# Side-chain replacements in a minibinder against a peptidase S53 activation domain

The site on this peptidase S53 activation domain-containing protein, from unclassified Theionarchaea, posed a problem of mixed chemistry. Nonpolar side chains on its strands and loops lay among acidic and hydroxyl groups, so a binder had to cover greasy surface without leaving polar groups buried and unpaired. All structures and changes in binding described here were computed, not measured.

Target sequence: MKKFEEISAEVILKSQSGRSLADTDVITAENIDEFMPTAETISEAKRHLQELGFTVVQSGVTLTIMGKLERFKEVFKVEMTLEKDEQTGNVAVHSEGESVIPDSLKNVVENVVFLGPPELF

Starting 79-residue minibinder: PDNVKAELVVKNKRLILYVTIDGRKYTLYYDHVKHARIHAKSDDGRVTAILIKIKKDKFLVLIYLDGQRYIALAILRYQ

Co-folded model of the target and the binder:
């Protein structure tokens, strides 16, 4: 069912410094700005992602996007499968290989993390 | 020096976020998910947090207390 195959992803944006939140173990009040994207980076990333057919549902330090599974597979060149629990409606995402950031996003996007339902603990 | 720290653990199958701000410790519990982000809050609701998965077992934690926002990193641990 294609309508129910929408998934979310977290988009890690490039920082002005070139340092990545994904690759550091420590942030402090003194160094946090090194990992922040500029407002221009945020704006350009949102525009490009929307042009690629994604909905931006949260913005800020990172972007949260939503879209159809097939669109994510096309844009990021990644194989993905979904398992849907019909009782809860939760969706688990299983991906194979590493995603490829398209040229239109290379200057603003560092990485994309594909999200399933939050794990219940 | 370090004025905010975050520690994310699963204990007895429950997600718990321990936050230290300016030497004071707060315990936050899972509240809900919205737009694929985990929201947690303290028992009295005074401290809230948003957890954003940025890597396997690694979370960016946005913490809100008394109109101030703090940002920390937390690695998920099982106890």
């Amino acid at each position: 069912m294609k309508k129910f195959e929408e998934i979310s992803a977290e988009v890690i944006l490039k920082s002005q410094s070139g340092r990545s939140l994904a690759d550091t173990d420590v942030i402090t009040a003194e160094n946090i700005d090194e990992f922040m994207p500029t407002a221009e980076t945020i704006s350009e990333a949102k525009r490009h992602l929307q042009e690629l057919g994604f909905t931006v549902v949260q913005s800020g330090v990172t972007l949260t996007i939503m879209g159809k599974l097939e669109r994510f597979k096309e844009v990021f060149k990644v194989e993905m499968t979904l398992e849907k629990d019909e009782q809860t409606g939760n969706v688990a995402v299983h991906s194979e290989g590493e995603s490829v950031i398209p040229d239109s996003l290379k200057n603003v996007v560092e990485n994309v993390v594909f999200l399933g339902p939050p794990e219940l603990f | 020096p370090d004025n905010v720290k975050a520690e994310l653990v699963v204990k007895n199958k429950r997600l718990i976020l321990y936050v230290t701000i300016d030497g004071r410790k707060y315990t936050l519990y899972y509240d809900h998910v919205k737009h694929a982000r985990i929201h947690a809050k303290s028992d009295d609701g005074r401290v809230t947090a948003i957890l954003i998965k940025i890597k396997k077992d690694k979370f960016l934690v946005l913490i809100y207390l008394d109109g101030q926002r703090y940002i920390a990193l937390a690695i998920l641990r099982y106890q």

Replacements refer to the binder. Each mutant was compared with the working design, the best obtained up to that point.

## 1. R37I/K55H

The predicted binding call for R37I/K55H was a loss. On the binder's fourth strand, R37 had formed a salt bridge with target E10, hydrogen-bonded to T62 and T64, and rested against Q58, whereas binder K55 only grazed target A22 and D23. The mutant could not be placed reliably on the target. Isoleucine cannot make arginine's polar bonds, a plausible cause, although K55H may have contributed.

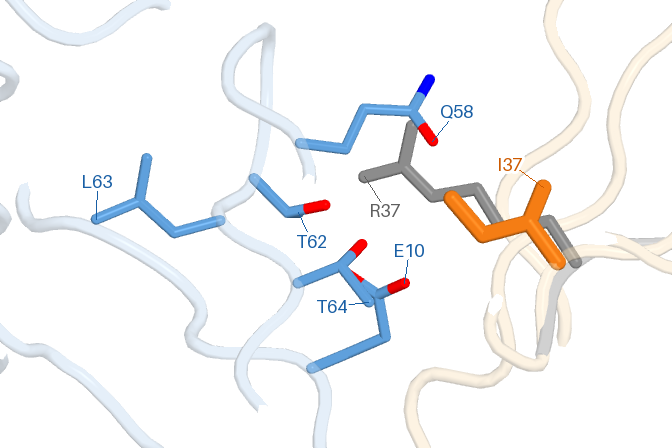
R37I near target E10, Q58, T62 and T64, with the old side chain gray, the new one orange and target residues blue. Dashes in these pictures mark polar contacts in a single prediction; some don't hold up in repeat predictions, and the text doesn't count them.

## 2. H35F

Against the target, H35F made for a much better predicted binder. The loop histidine had touched target V57 and Q58; phenylalanine kept V57 and exchanged Q58 for M66, while binder A36 gained contact with target S8. A nonpolar ring probably suited the valine and methionine better than the polar imidazole had. This mutant became the working design.

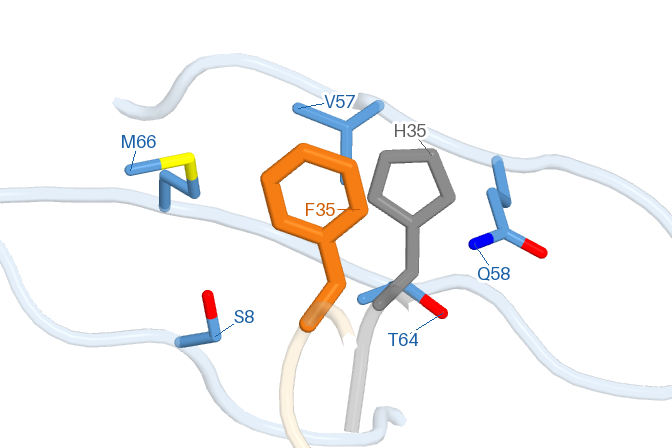
H35F with target V57, Q58, T64 and M66.

## 3. K53P

In this model, K53P appeared to leave the binder better at binding the target, and it was carried forward. The lysine on strand 5 had contacted target V113, and proline added E10 and L115. Binder F35 also reached target T64. The compact, rigid ring may have fitted closely against this surface while steadying the local backbone.

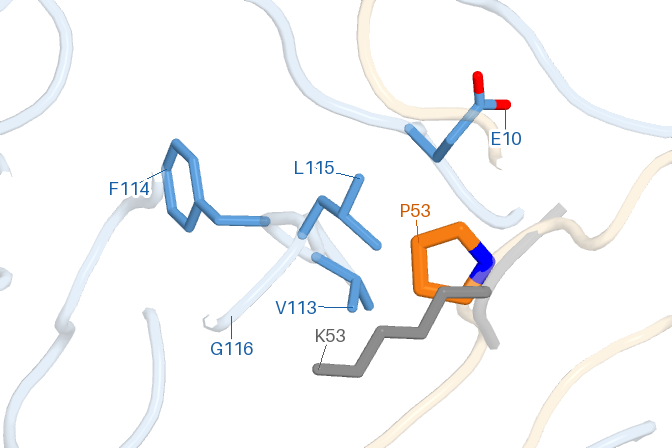
K53P with target E10, V113 and L115.

## 4. A36W/I71M

The computed call for A36W/I71M was a large loss. The loop alanine had sat against target S8 and A9; tryptophan left A9, reached V93 and L115 to P117, and hydrogen-bonded to the L115 backbone. On strand 7, methionine traded target I27 for M36 and V61. Binder Y30 lost its hydrogen bond to target N90, suggesting that added bulk disturbed the fit, though neither replacement was isolated.

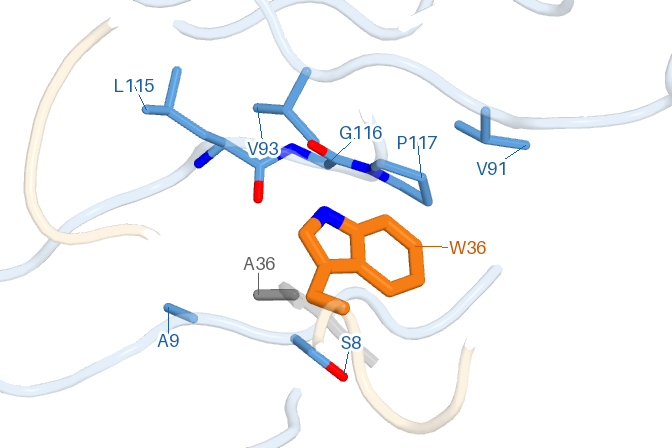
A36W with target S8, A9, V93, L115 and P117.

## 5. I54L

I54L made for an essentially unchanged binder in the prediction and was not retained. Leucine kept this strand 5 position's contacts with target I12 and L21 and added A22. Binder K55 gained a salt bridge to target D23, but binder K58 lost a hydrogen bond to the target L21 backbone. Either isomer apparently served this nonpolar patch.

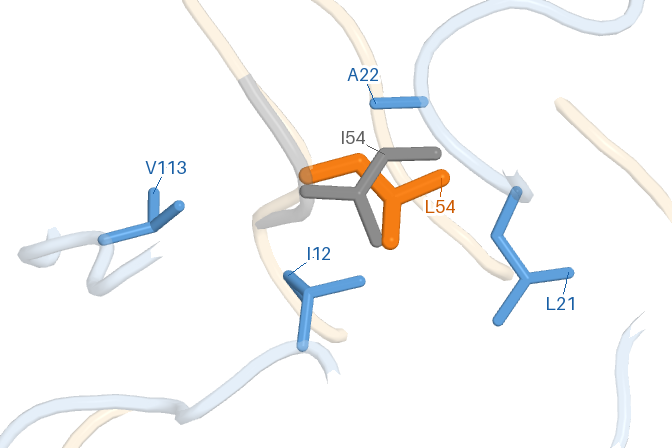
I54L with target I12, L21 and A22.

## 6. P53N

In the model, P53N left the binder far worse at binding. Proline had lain snugly against target E10, V113 and L115, whereas asparagine only brushed these and F114. A more flexible, polar residue evidently could not reproduce the ring's close fit.

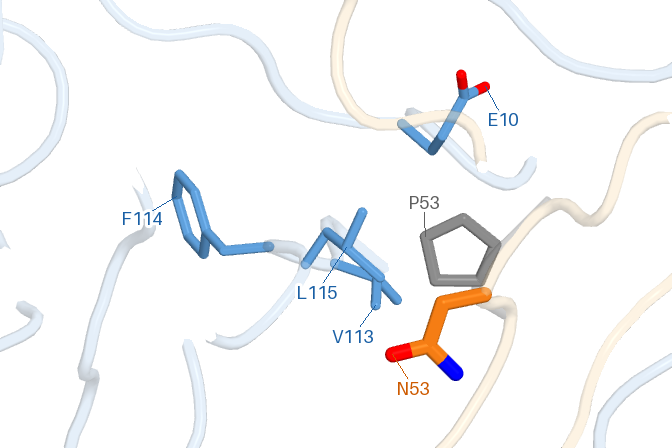
P53N with target E10, V113, F114 and L115.

## 7. D2H/L73A

The predicted call for D2H/L73A was a gain, and both replacements entered the working design. Loop position 2 barely reached the target before or after. On strand 7, L73 had contacted target T24 to I27, while alanine touched only I27. Binder P1 gained contact with target E30, and binder K55 formed a salt bridge with target D23. Less bulk may have let this acidic loop settle, or removing a negative charge may have helped; the effects were not separated.

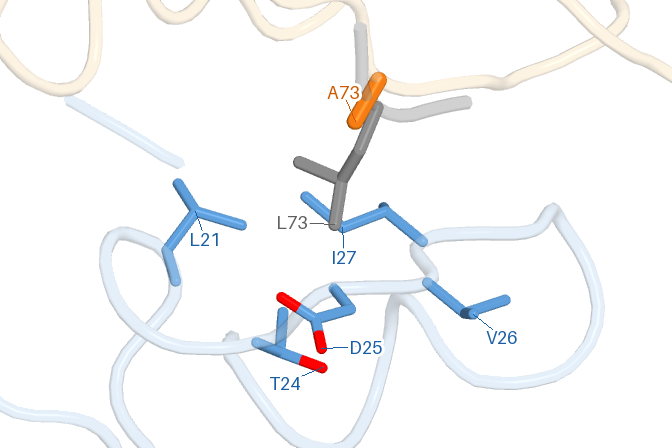
L73A with target T24, D25, V26 and I27.

## 8. Y30W/A36L

Y30W/A36L made for a much worse predicted binder. On strand 3, tryptophan kept Y30's contact with target F121 but not its hydrogen bond to N90. Leucine at position 36 extended beyond target S8 and A9 to E10 and G116. The binder shifted, and its V33 left target N90 and L115. Either larger side chain could have forced the movement.

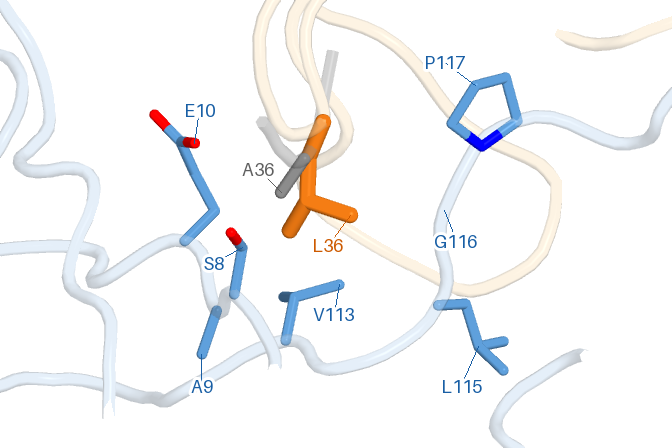
A36L with target S8, A9, E10 and G116.

## 9. A36L

A36L alone appeared, in this model, to leave the binder far worse at binding. Leucine added target L115 to alanine's contacts, but binder Y30 lost its bond to target N90, and binder V33 lost target L115 and F121. Enlarging position 36 was thus sufficient for a large predicted loss, probably because it pushed the neighboring strand out of place.

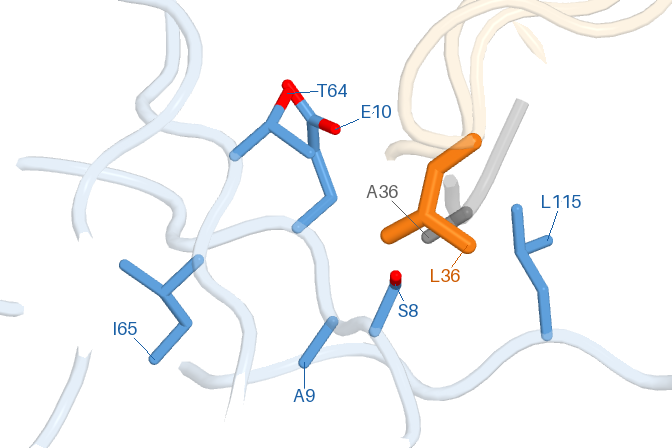
A36L with target S8, A9 and L115.

## 10. V10Y/L60I

The computed call for V10Y/L60I was a loss. Tyrosine on strand 1 added target L120 to valine's contact with E119, while position 60 on strand 6 moved from target I27 to L21. The K55 salt bridge disappeared, as did binder I71's contacts with target T28 and A29. Poorer seating on this loop may explain the result, but neither replacement could be singled out.

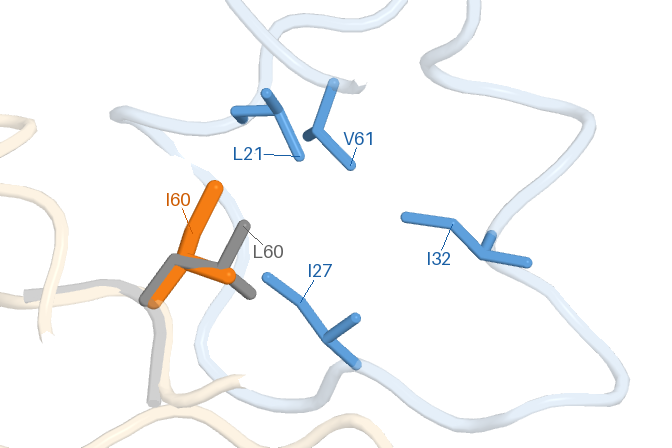
L60I with target L21, I27, I32 and V61.

## 11. N12F

N12F made for a binder of about the same predicted strength and was not kept. Neither side chain at this loop position made lasting contact with the target, so the ring apparently had nothing to bury against.

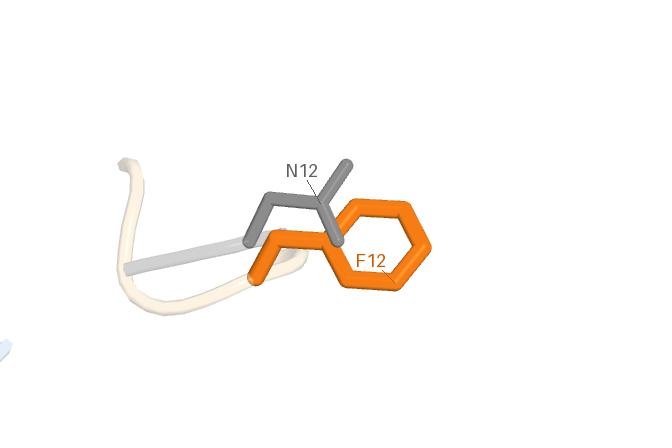
N12F, with no target residue close enough to be drawn.

## 12. P53R/I71L

In this model, P53R/I71L left the binder much worse at binding. Arginine kept target V113 and hydrogen-bonded to the L115 backbone but lost proline's contact with E10. Leucine at position 71 kept target I32 and exchanged T28 and A29 for I27. The K55 salt bridge also broke. The result was consistent with a preference for proline, although I71L may have contributed.

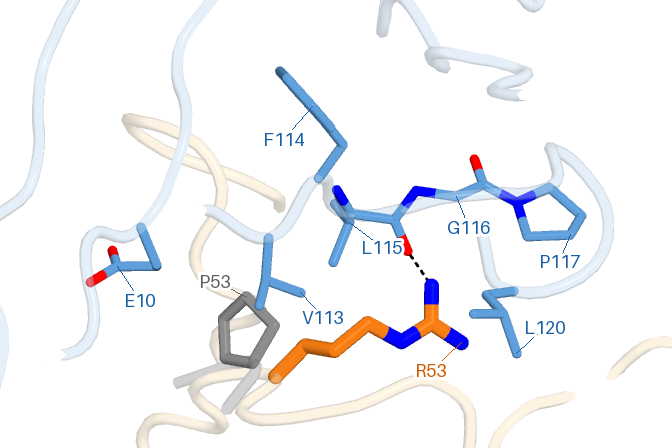
P53R with target E10, V113 and L115.

## 13. R37K/A73F

The predicted call for R37K/A73F was a loss. Lysine preserved the salt bridge to target E10 and hydrogen-bonded to Q58 and T64, but no longer to T62. Phenylalanine at position 73 spread from target I27 to L21 and T24 to V26, while the K55 salt bridge was lost. Either the altered bonding or renewed crowding of the target loop could have been responsible.

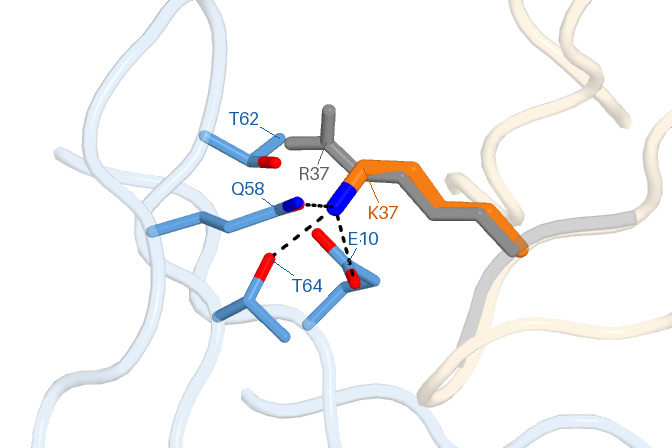
R37K with target E10, Q58, T62 and T64.

## 14. R14A

R14A made for an effectively unchanged binder in the model and was not adopted. This strand 2 position had no persistent target contact as either residue, which probably explains why its charge was dispensable.

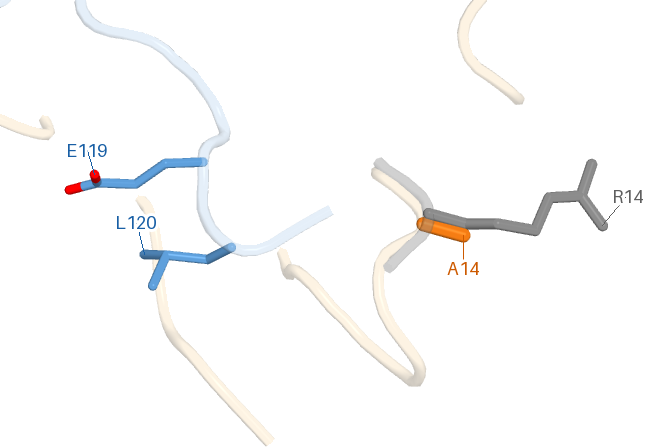
R14A with target E119 and L120.

## 15. R37K/L60M

In this model, R37K/L60M appeared to leave the binder worse at binding. Lysine again kept the bridge to target E10 but lost T62. Methionine added target L21 and V61 to leucine's contact with I27, while binder F35 lost target T64. This second loss with lysine suggested that its single amine could not replace arginine's broad, multiply bonding guanidinium group.

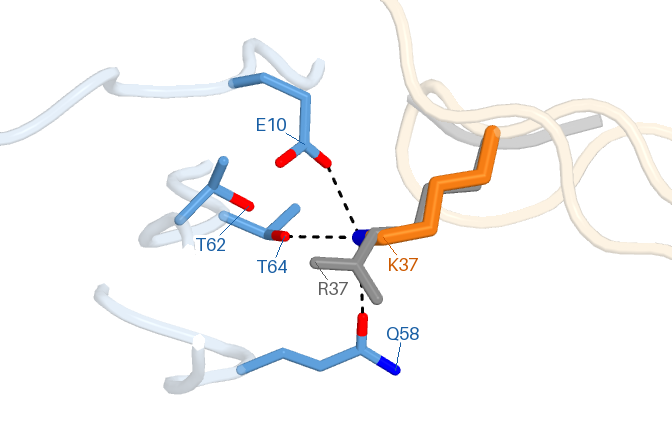
R37K with target E10, Q58, T62 and T64.

## 16. L76N

The computed call for L76N was a loss. The loop leucine had no stable target contact, whereas asparagine touched target L120. The contacts did not explain this outcome.

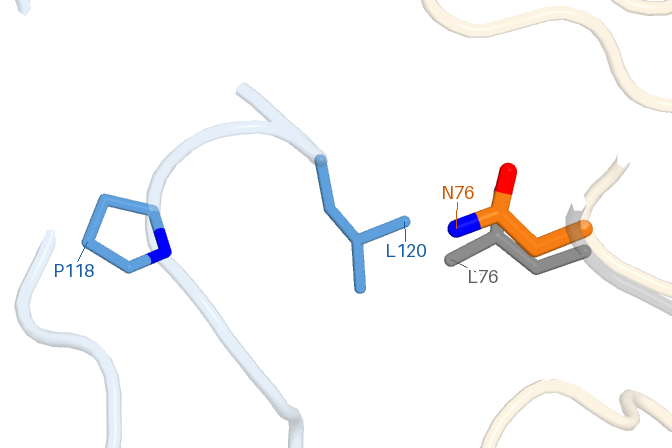
L76N with target P118 and L120.

## 17. P1Q/P53M

P1Q/P53M made for a far worse predicted binder. Glutamine at the N-terminus only grazed target E30, where proline had rested. Methionine at position 53 touched target V113 and L115 but not E10, and the K55 salt bridge was lost. Although P1Q was not excluded, the pattern suggested that nonpolar character could not substitute for proline's shape at position 53.

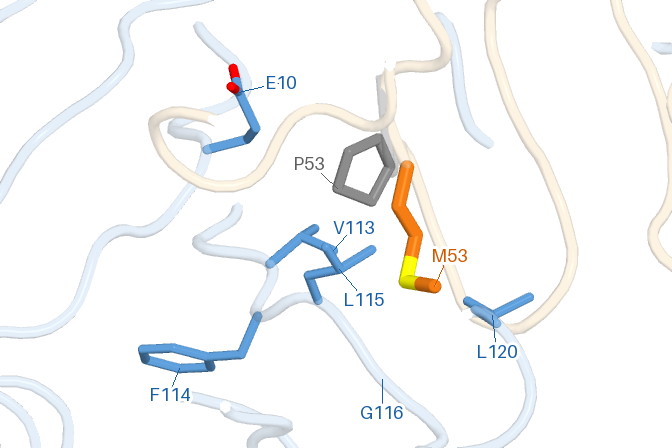
P53M with target E10, V113 and L115.

## 18. L60M

In this model, L60M left the binder no better or worse at binding, and it was not retained. Methionine again reached target L21 and V61 as well as I27, without evident benefit. This neutral result pointed to R37K as the source of the loss in mutant 15.

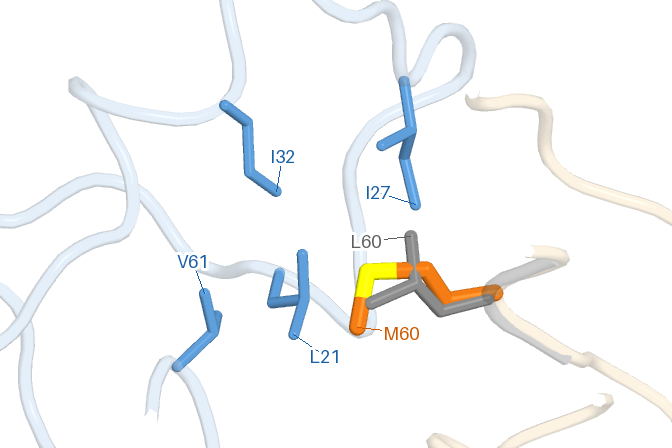
L60M with target L21, I27 and V61.

## Final design and preferences of the site

The best design carried D2H/H35F/K53P/L73A. It was predicted to bind far better than the starting design, with a confidently modelled interface.

Final sequence: PHNVKAELVVKNKRLILYVTIDGRKYTLYYDHVKFARIHAKSDDGRVTAILIPIKKDKFLVLIYLDGQRYIAAAILRYQ

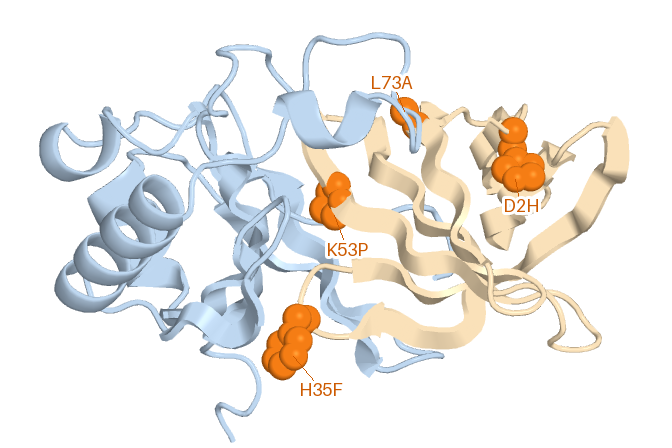
The final complex, with the target pale blue, the binder pale orange and side chains that differ from the start shown as orange spheres.

The predictions favored a closely fitted core on the binder: a nonpolar ring at position 35 against target V57 and M66, alanine at 36 against S8 and A9, arginine at 37 bonding to E10, T62 and T64, and proline at 53 against E10 and V113. Isoleucine or leucine served at 54, and leucine or methionine at 60. Alanine at 73 was favored only as tested together with D2H.

The best model also had hydrogen bonding from binder Y30 to target N90 and a salt bridge from binder K55 to target D23, though neither was tested alone. The predictions argued against enlarging position 36, replacing R37 or P53, or introducing asparagine at 76. Extra contacts often brought no predicted benefit, particularly when existing ones nearby were lost.